Interviewer: The target is a calcium-binding EF-hand superfamily protein from Bacillales: MKIKKSKAERKRDRAILQQYHKKMTEDALNPLYEQFVKWKDGSLPYDELTDFIHQFHKHNQEIWKTFHYFDNEQLIFEAKKNN

The starting nanobody, numbered sequentially, is: QVQLQESGGGLVQAGGSLTLSCAVSGLIARLGTLGWFRQAPGKEREFVAAISPFSGSTYYTDSVKGRFTISRDNAKNTVFLQMNSLKPEDTAVYYCAASQDYLNVRNTGPSEYNYWGQGTQVTVSS

Predicted structure:
């Protein structure tokens, strides 16, 4: 028997998902930031930086797909499991 | 929790081949850099190979180039290490590892990797 979620539970779940999306995005931005630092200090060539920007774009597309098309129940489970 | 589990280790004669597999749970399996390390008795854990999640770029330690191939199956959340032309000096416990730094295929230090498997023994007899 499937338990129907209350309005309050759905609001809490949206907040959990928003925080999880933010965390995943910031975790993906941090490695890119480190590459910008290397480029600025002269240790990373510009074409390698632009390749890393492209890889971040692909990563971010997967994050968006996860939160747009994935089953919300499975995502909430993953969010709670990883906190 | 992220879990990594290696399989495929064993005893093999020099010149032989062996394929290691690692099942990876969680989103890191699709979104992270996956790699293999090894540790011989009395030695420190050393980098073997890594594969990026999006470009498919690979990086190998010099001693295994041309003999080992890392690959990943995103549908099965599995990373593989195909080991050919095995030598006695390849004898070690092999560890599967994952990093949230999806850009770090060339960063070979163990501290760059967030999650680790339990290891599988590979023994190459002469």
């Amino acid at each position: 028997m499937k338990i129907k979620k209350s309005k309050a539970e759905r609001k809490r779940d949206r907040a959990i998902l928003q925080q999880y999306h933010k965390k995943m995005t910031e975790d993906a931005l941090n490695p890119l930031y480190e590459q910008f630092v290397k480029w600025k200090d002269g240790s990373l060539p510009y074409d390698e930086l632009t390749d890393f920007i492209h890889q971040f774009h692909k990563h971010n597309q997967e994050i968006w797909k996860t939160f747009h098309y994935f089953d919300n129940e499975q995502l909430i489970f993953e969010a709670k499991k990883n906190n | 929790q992220v879990q990594l589990q290696e399989s495929g280790g064993g005893l093999v004669q020099a010149g032989g081949s062996l394929t290691l597999s690692c099942a990876v749970s969680g989103l890191i399996a699709r979104l992270g850099t996956l790699g293999w390390f090894r540790q011989a008795p009395g030695k420190e854990r050393e980098f073997v190979a890594a594969i990026s999640p999006f470009s498919g770029s690979t990086y190998y330690t010099d001693s295994v180039k041309g003999r080992f191939t890392i690959s990943r199956d995103n549908a099965k959340n599995t990373v593989f290490l195909q080991m050919n032309s095995l030598k006695p000096e390849d004898t070690a416990v092999y560890y599967c590892a994952a990093s949230q730094d999806y850009l770090n295929v060339r960063n070979t230090g163990p501290s760059e990797y967030n999650y680790w498997g339990q290891g599988t023994q590979v023994t190459v007899s002469s």

How does it sit?

Designer: Against the target's helices. In CDR1, binder L27 touches target M24 and T66, binder R30 forms a salt bridge with target E62, and binder L31 meets target H59 and E62. CDR2's F54 lies alongside, while CDR3's D101, Y102 and L103 gather around target P31. All structures and binding effects here come from computation, not measurement.

Interviewer: Take L to P at position 27, D to S at 101 and L to W at 103. Gain, loss or wash?

Designer: A large predicted loss, with no reliable pose. In the parent, binder L103 nestles among target P31, L32, F52 and Q55. Tryptophan may crowd them, though any of the edits could be responsible.

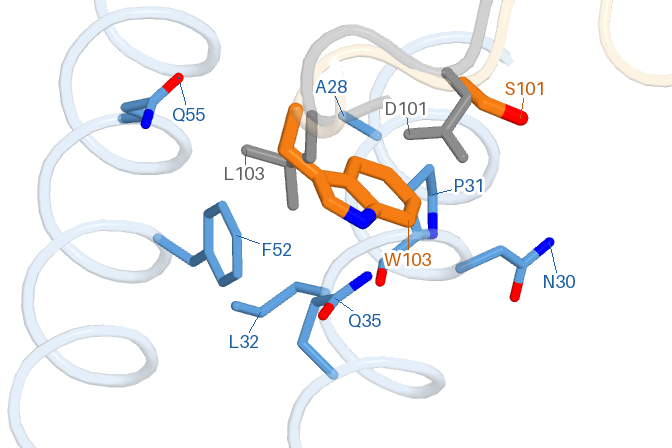
L to W at 103 and D to S at 101, overlaid on the parent's pose near target P31 and F52, with old side chains gray, new ones orange and target residues blue. Throughout, dashed lines are the polar contacts of just the one model drawn; the text goes by what most predictions agree on, which may be fewer bonds.

Interviewer: Does D to H at 101 weaken binding?

Designer: Yes, sharply, the prediction says. The aspartate rests against target P31, while histidine leaves the placement uncertain. That modest contact hardly explains it.

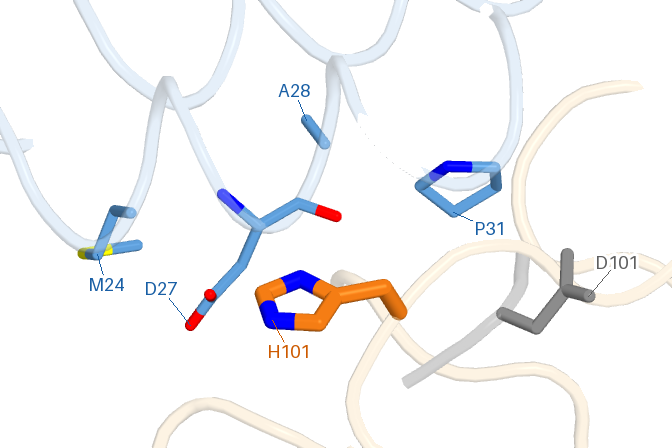
D to H at 101, overlaid on the parent's pose near target D27 and P31.

Interviewer: Do L to S at 27, Y to A at 102 and R to I at 106 loosen the interaction?

Designer: Yes, greatly; no dependable complex is predicted. Binder Y102 hydrogen-bonds to target A28's backbone and presses against target P31, F56 and H59. Alanine offers neither hydroxyl nor ring, making it a suspect.

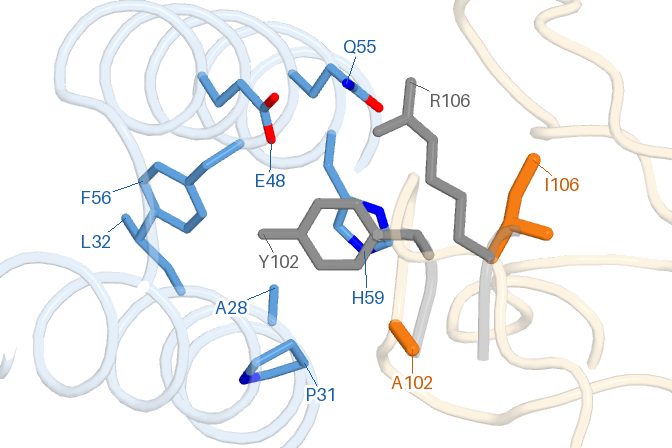
Y to A at 102 and R to I at 106, overlaid on the parent's pose near target F56 and E48.

Interviewer: Should we consider S to N at 55 with L to W at 103 a downgrade?

Designer: Yes, a steep predicted downgrade, without a trustworthy pose. Binder S55 only grazes target Q55, so I suspect the bulky tryptophan, though it isn't isolated.

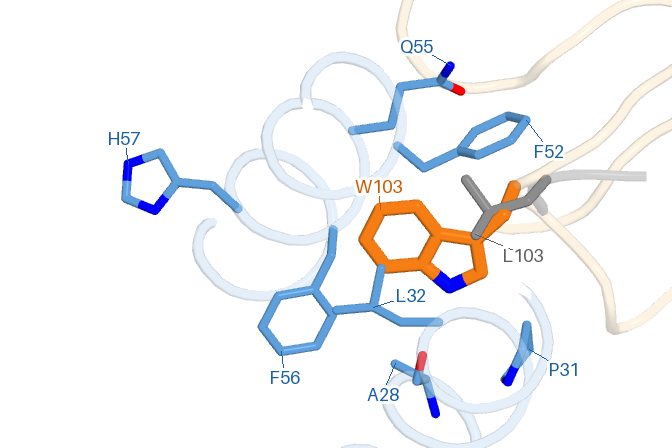
L to W at 103, overlaid on the parent's pose near target L32 and F52.

Interviewer: Quick check on F to L at 54, S to P at 55 and L to G at 103: gain, loss or wash?

Designer: A heavy predicted loss, with the docking unresolved. The binder gives up a ring against target K58, H59 and E62 and a leucine against target F52, plausibly stripping packing from both loops.

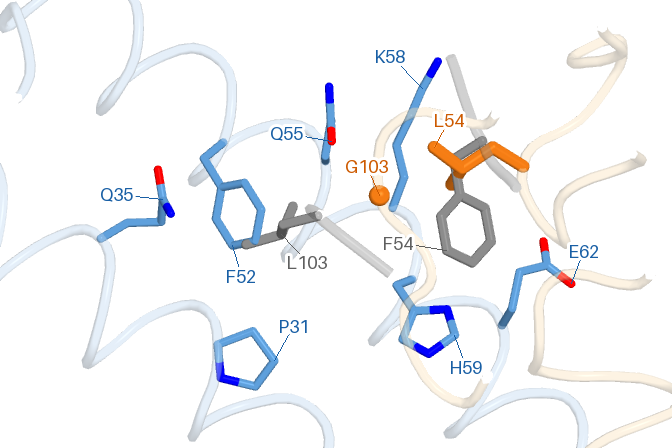
F to L at 54 and L to G at 103, near target H59 and F52.

Interviewer: Do D to G at 101, Y to K at 102 and L to N at 103 weaken binding?

Designer: Yes, severely in the model, which finds no convincing pose. Lysine and asparagine probably suit the largely nonpolar patch around target P31 and F56 poorly.

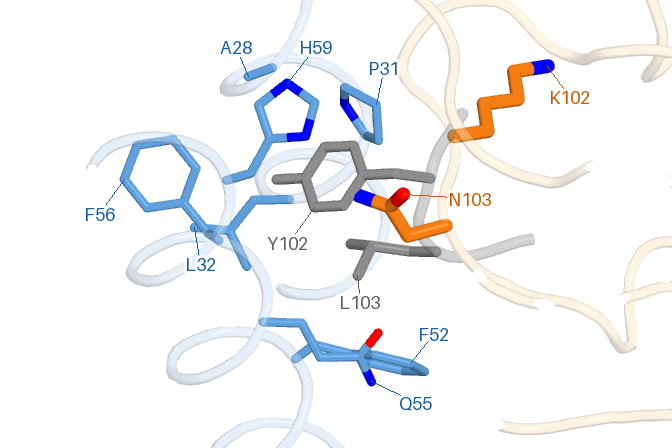
L to N at 103 and Y to K at 102, overlaid on the parent's pose near target P31 and F56.

Interviewer: Does the interaction suffer with R to T at 30 and L to K at 103?

Designer: Yes, badly, and the predicted placement becomes unreliable. Threonine cannot keep the salt bridge to target E62, and lysine brings charge to a greasy site. Their effects can't be separated.

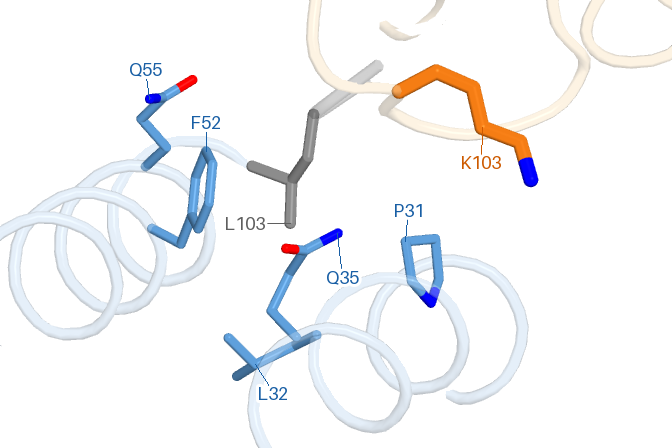
L to K at 103, overlaid on the parent's pose near target L32 and F52.

Interviewer: Would L to H at 31, F to I at 54 and Y to Q at 102 be a step down?

Designer: Yes, a big predicted one, with no clear pose. All the original residues touch target H59, so losing the aromatic rings around it may matter.

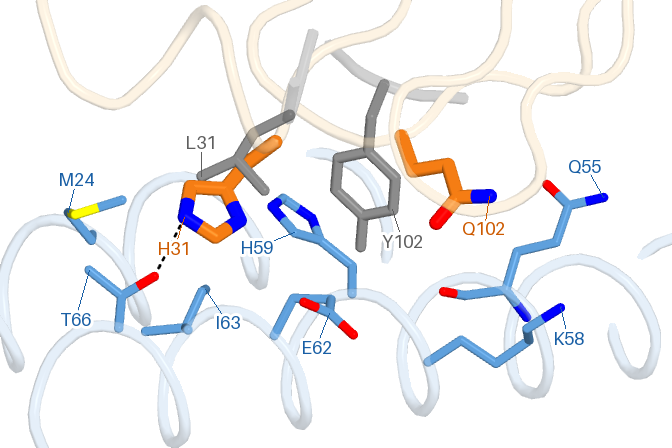
Y to Q at 102 and L to H at 31, near target H59 and E62.

Interviewer: D to L at 101: gain, loss or wash?

Designer: A large predicted loss. Leucine might seem a natural partner for target P31, yet no credible pose emerges. Perhaps this position influences the loop's shape.

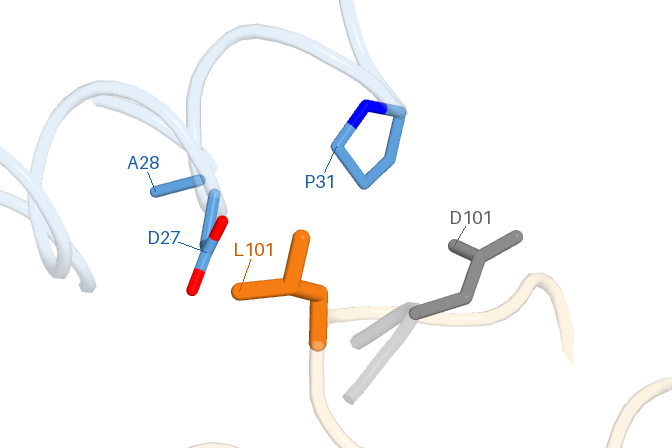
D to L at 101, overlaid on the parent's pose near target D27 and P31.

Interviewer: Do Y to M at 102, L to W at 103 and R to E at 106 weaken binding?

Designer: Yes, predicted binding falls far, and the pose is uncertain. Methionine lacks tyrosine's hydroxyl for target A28, tryptophan adds bulk, and glutamate might repel target E48, which the arginine brushes.

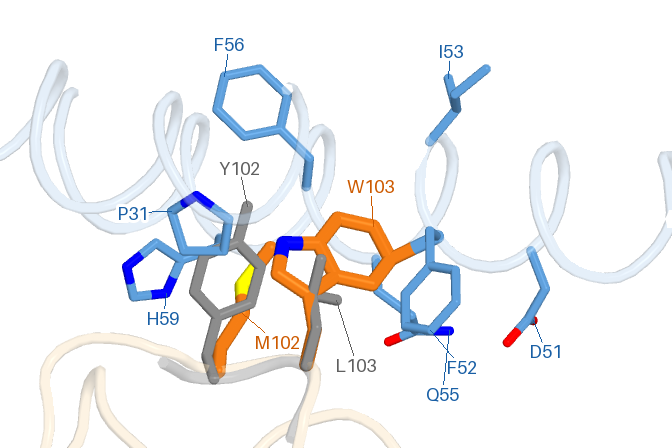
L to W at 103 and Y to M at 102, near target F52 and F56.

Interviewer: Do I to M at 28, R to Q at 30 and F to Y at 54 weaken the interaction?

Designer: No, it is predicted to tighten. Binder Y54 keeps a ring against target K58 and H59 and adds a hydrogen bond to the latter. Binder Q30 trades the salt bridge for a hydrogen bond to target Y20, while binder M28 skims target E62. Binder L27 moves toward target F70 and E78, and binder Q1 hydrogen-bonds to that glutamate. Credit can't be divided, but this candidate becomes the parent.

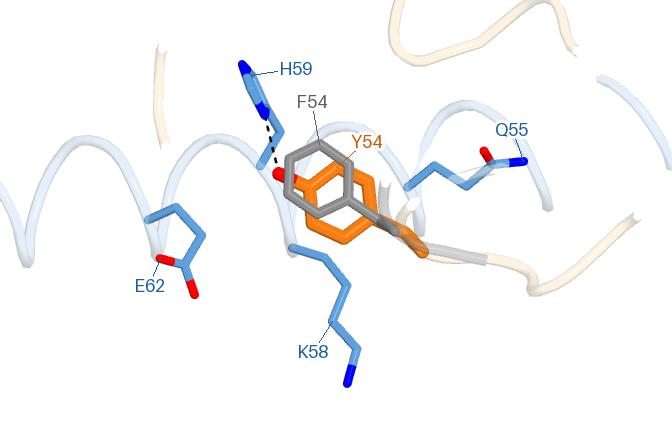
F to Y at 54, near target Q55, K58 and H59.

Interviewer: Is D to N at 101 a downgrade from that parent?

Designer: Yes, a major predicted downgrade, with no secure pose. The aspartate has no lasting target contact here, so contacts don't explain it.

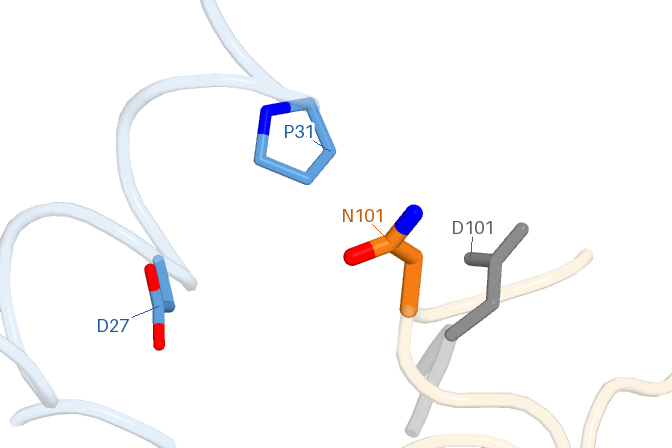
D to N at 101, near target D27 and P31.

Interviewer: L to I at 27: gain, loss or wash?

Designer: A predicted gain, carried forward. Isoleucine keeps target F70 and E78 but lets go of target L75, while binder M28 and A29 settle against target E62. Its branching may seat the loop better in this parent.

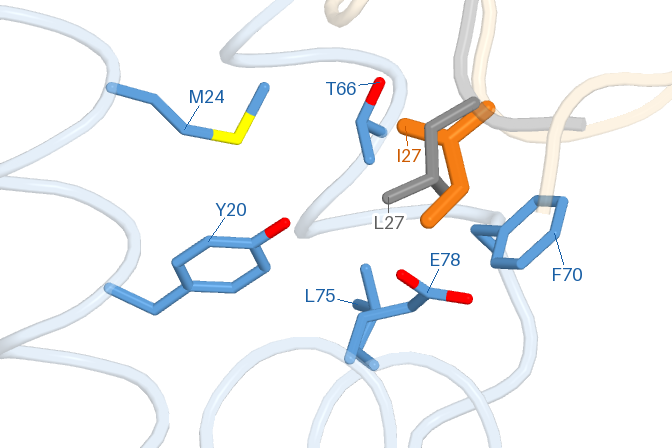
L to I at 27, near target F70, L75 and E78.

Interviewer: Do I to V at 27, S to K at 55 and L to G at 103 weaken binding?

Designer: Yes, markedly, as modelled. The pose shifts. Valine still reaches target F70, and lysine gains a salt bridge with target D51, but glycine scarcely meets target F52. Lost leucine packing may outweigh the new charge pair. The parent stays.

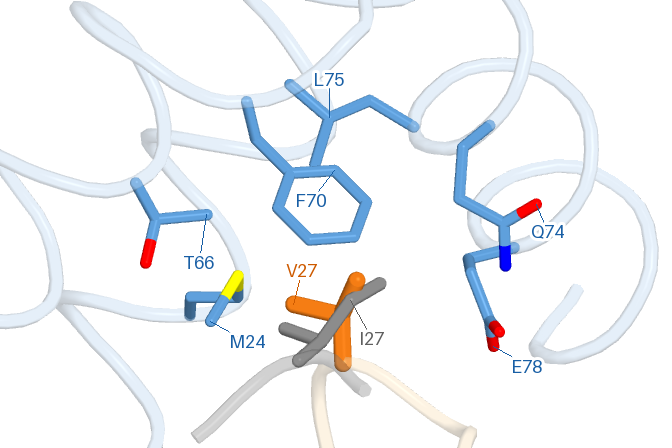
I to V at 27, near target F70, L75 and E78.

Interviewer: Do L to T at 31 and G to L at 32 loosen the interaction?

Designer: No, the modelled interaction tightens, and both are kept. Binder L31 had slipped to grazing target H59; the smaller, polar threonine sits against target H59 and E62. Binder M28 gains target M24 and I63, although binder A29 loses contacts. Binder L32 makes no consistent contact, so any contribution is presumably indirect.

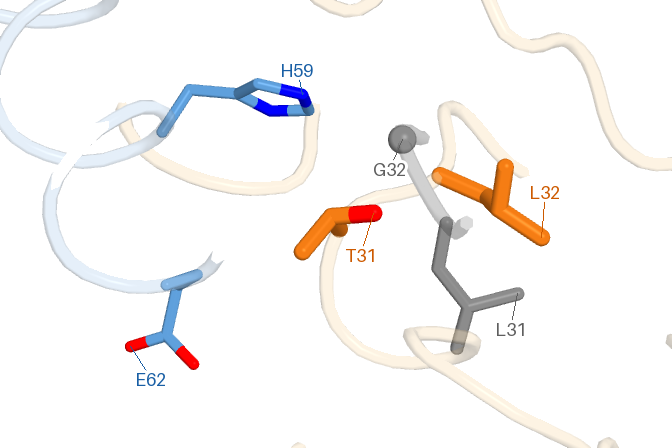
L to T at 31 and G to L at 32, near target H59 and E62.

Interviewer: Should Y to S at 54 count as a downgrade?

Designer: Yes, a predicted downgrade, so tyrosine stays. Serine hydrogen-bonds to target Q55 but gives up the ring's packing and the bond to target H59. A hydroxyl alone apparently isn't enough.

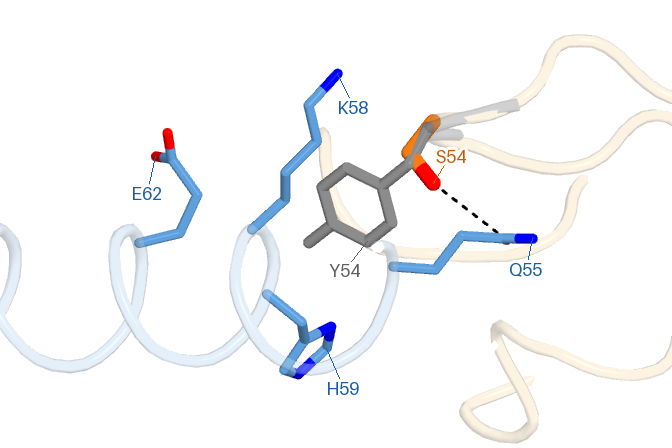
Y to S at 54, near target Q55, K58 and H59.

Interviewer: I to L at 27, Q to K at 100 and D to N at 101: gain, loss or wash?

Designer: A predicted gain, and all are kept. Leucine exchanges target T66 for L75, asparagine firms up a faint contact with target P31, and lysine has no stable partner. Asparagine alone fared poorly earlier, and isoleucine beat leucine, so context evidently matters.

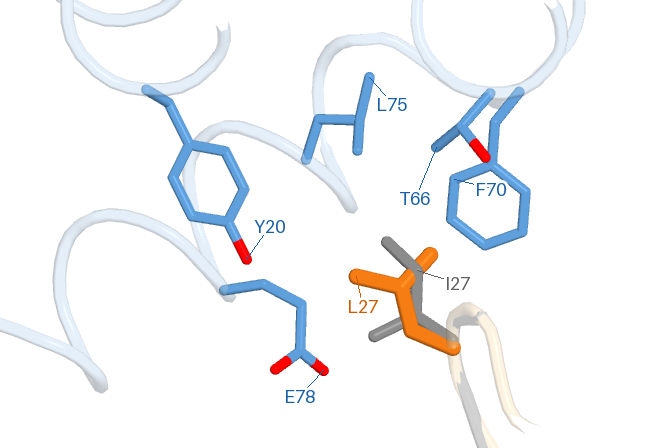
I to L at 27, near target T66, F70 and L75.

Interviewer: Which design is best overall?

Designer: That candidate, predicted to bind far better than the start, with a confidently modelled interface: QVQLQESGGGLVQAGGSLTLSCAVSGLMAQTLTLGWFRQAPGKEREFVAAISPYSGSTYYTDSVKGRFTISRDNAKNTVFLQMNSLKPEDTAVYYCAASKNYLNVRNTGPSEYNYWGQGTQVTVSS

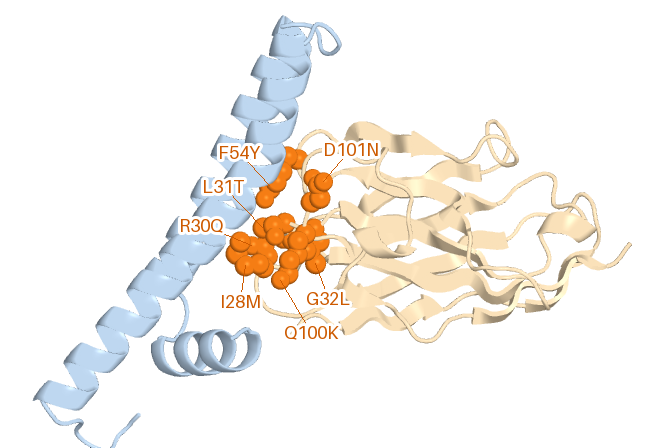
The final complex, target pale blue and binder pale orange, with side chains differing from the start as orange spheres.

Interviewer: What does this target want from a binder?

Designer: The predictions favor nonpolar packing edged with hydrogen bonds. In CDR3, that means binder Y102 bonding to target A28's backbone and binder L103 against target P31, L32 and F52. Every candidate replacing either fares far worse, though always alongside other edits. In CDR2, they favor tyrosine at 54, lying along target Q55, K58 and H59.

In CDR1, they favor leucine or isoleucine at 27 against target F70, and methionine at 28 against target M24 and I63. Neutral, polar binder Q30 and T31 both end up meeting target E62, so the starting salt bridge looks dispensable.

They argue against losing the ring at 54 or 102, making 103 much larger, smaller or polar, and changing 101 on its own.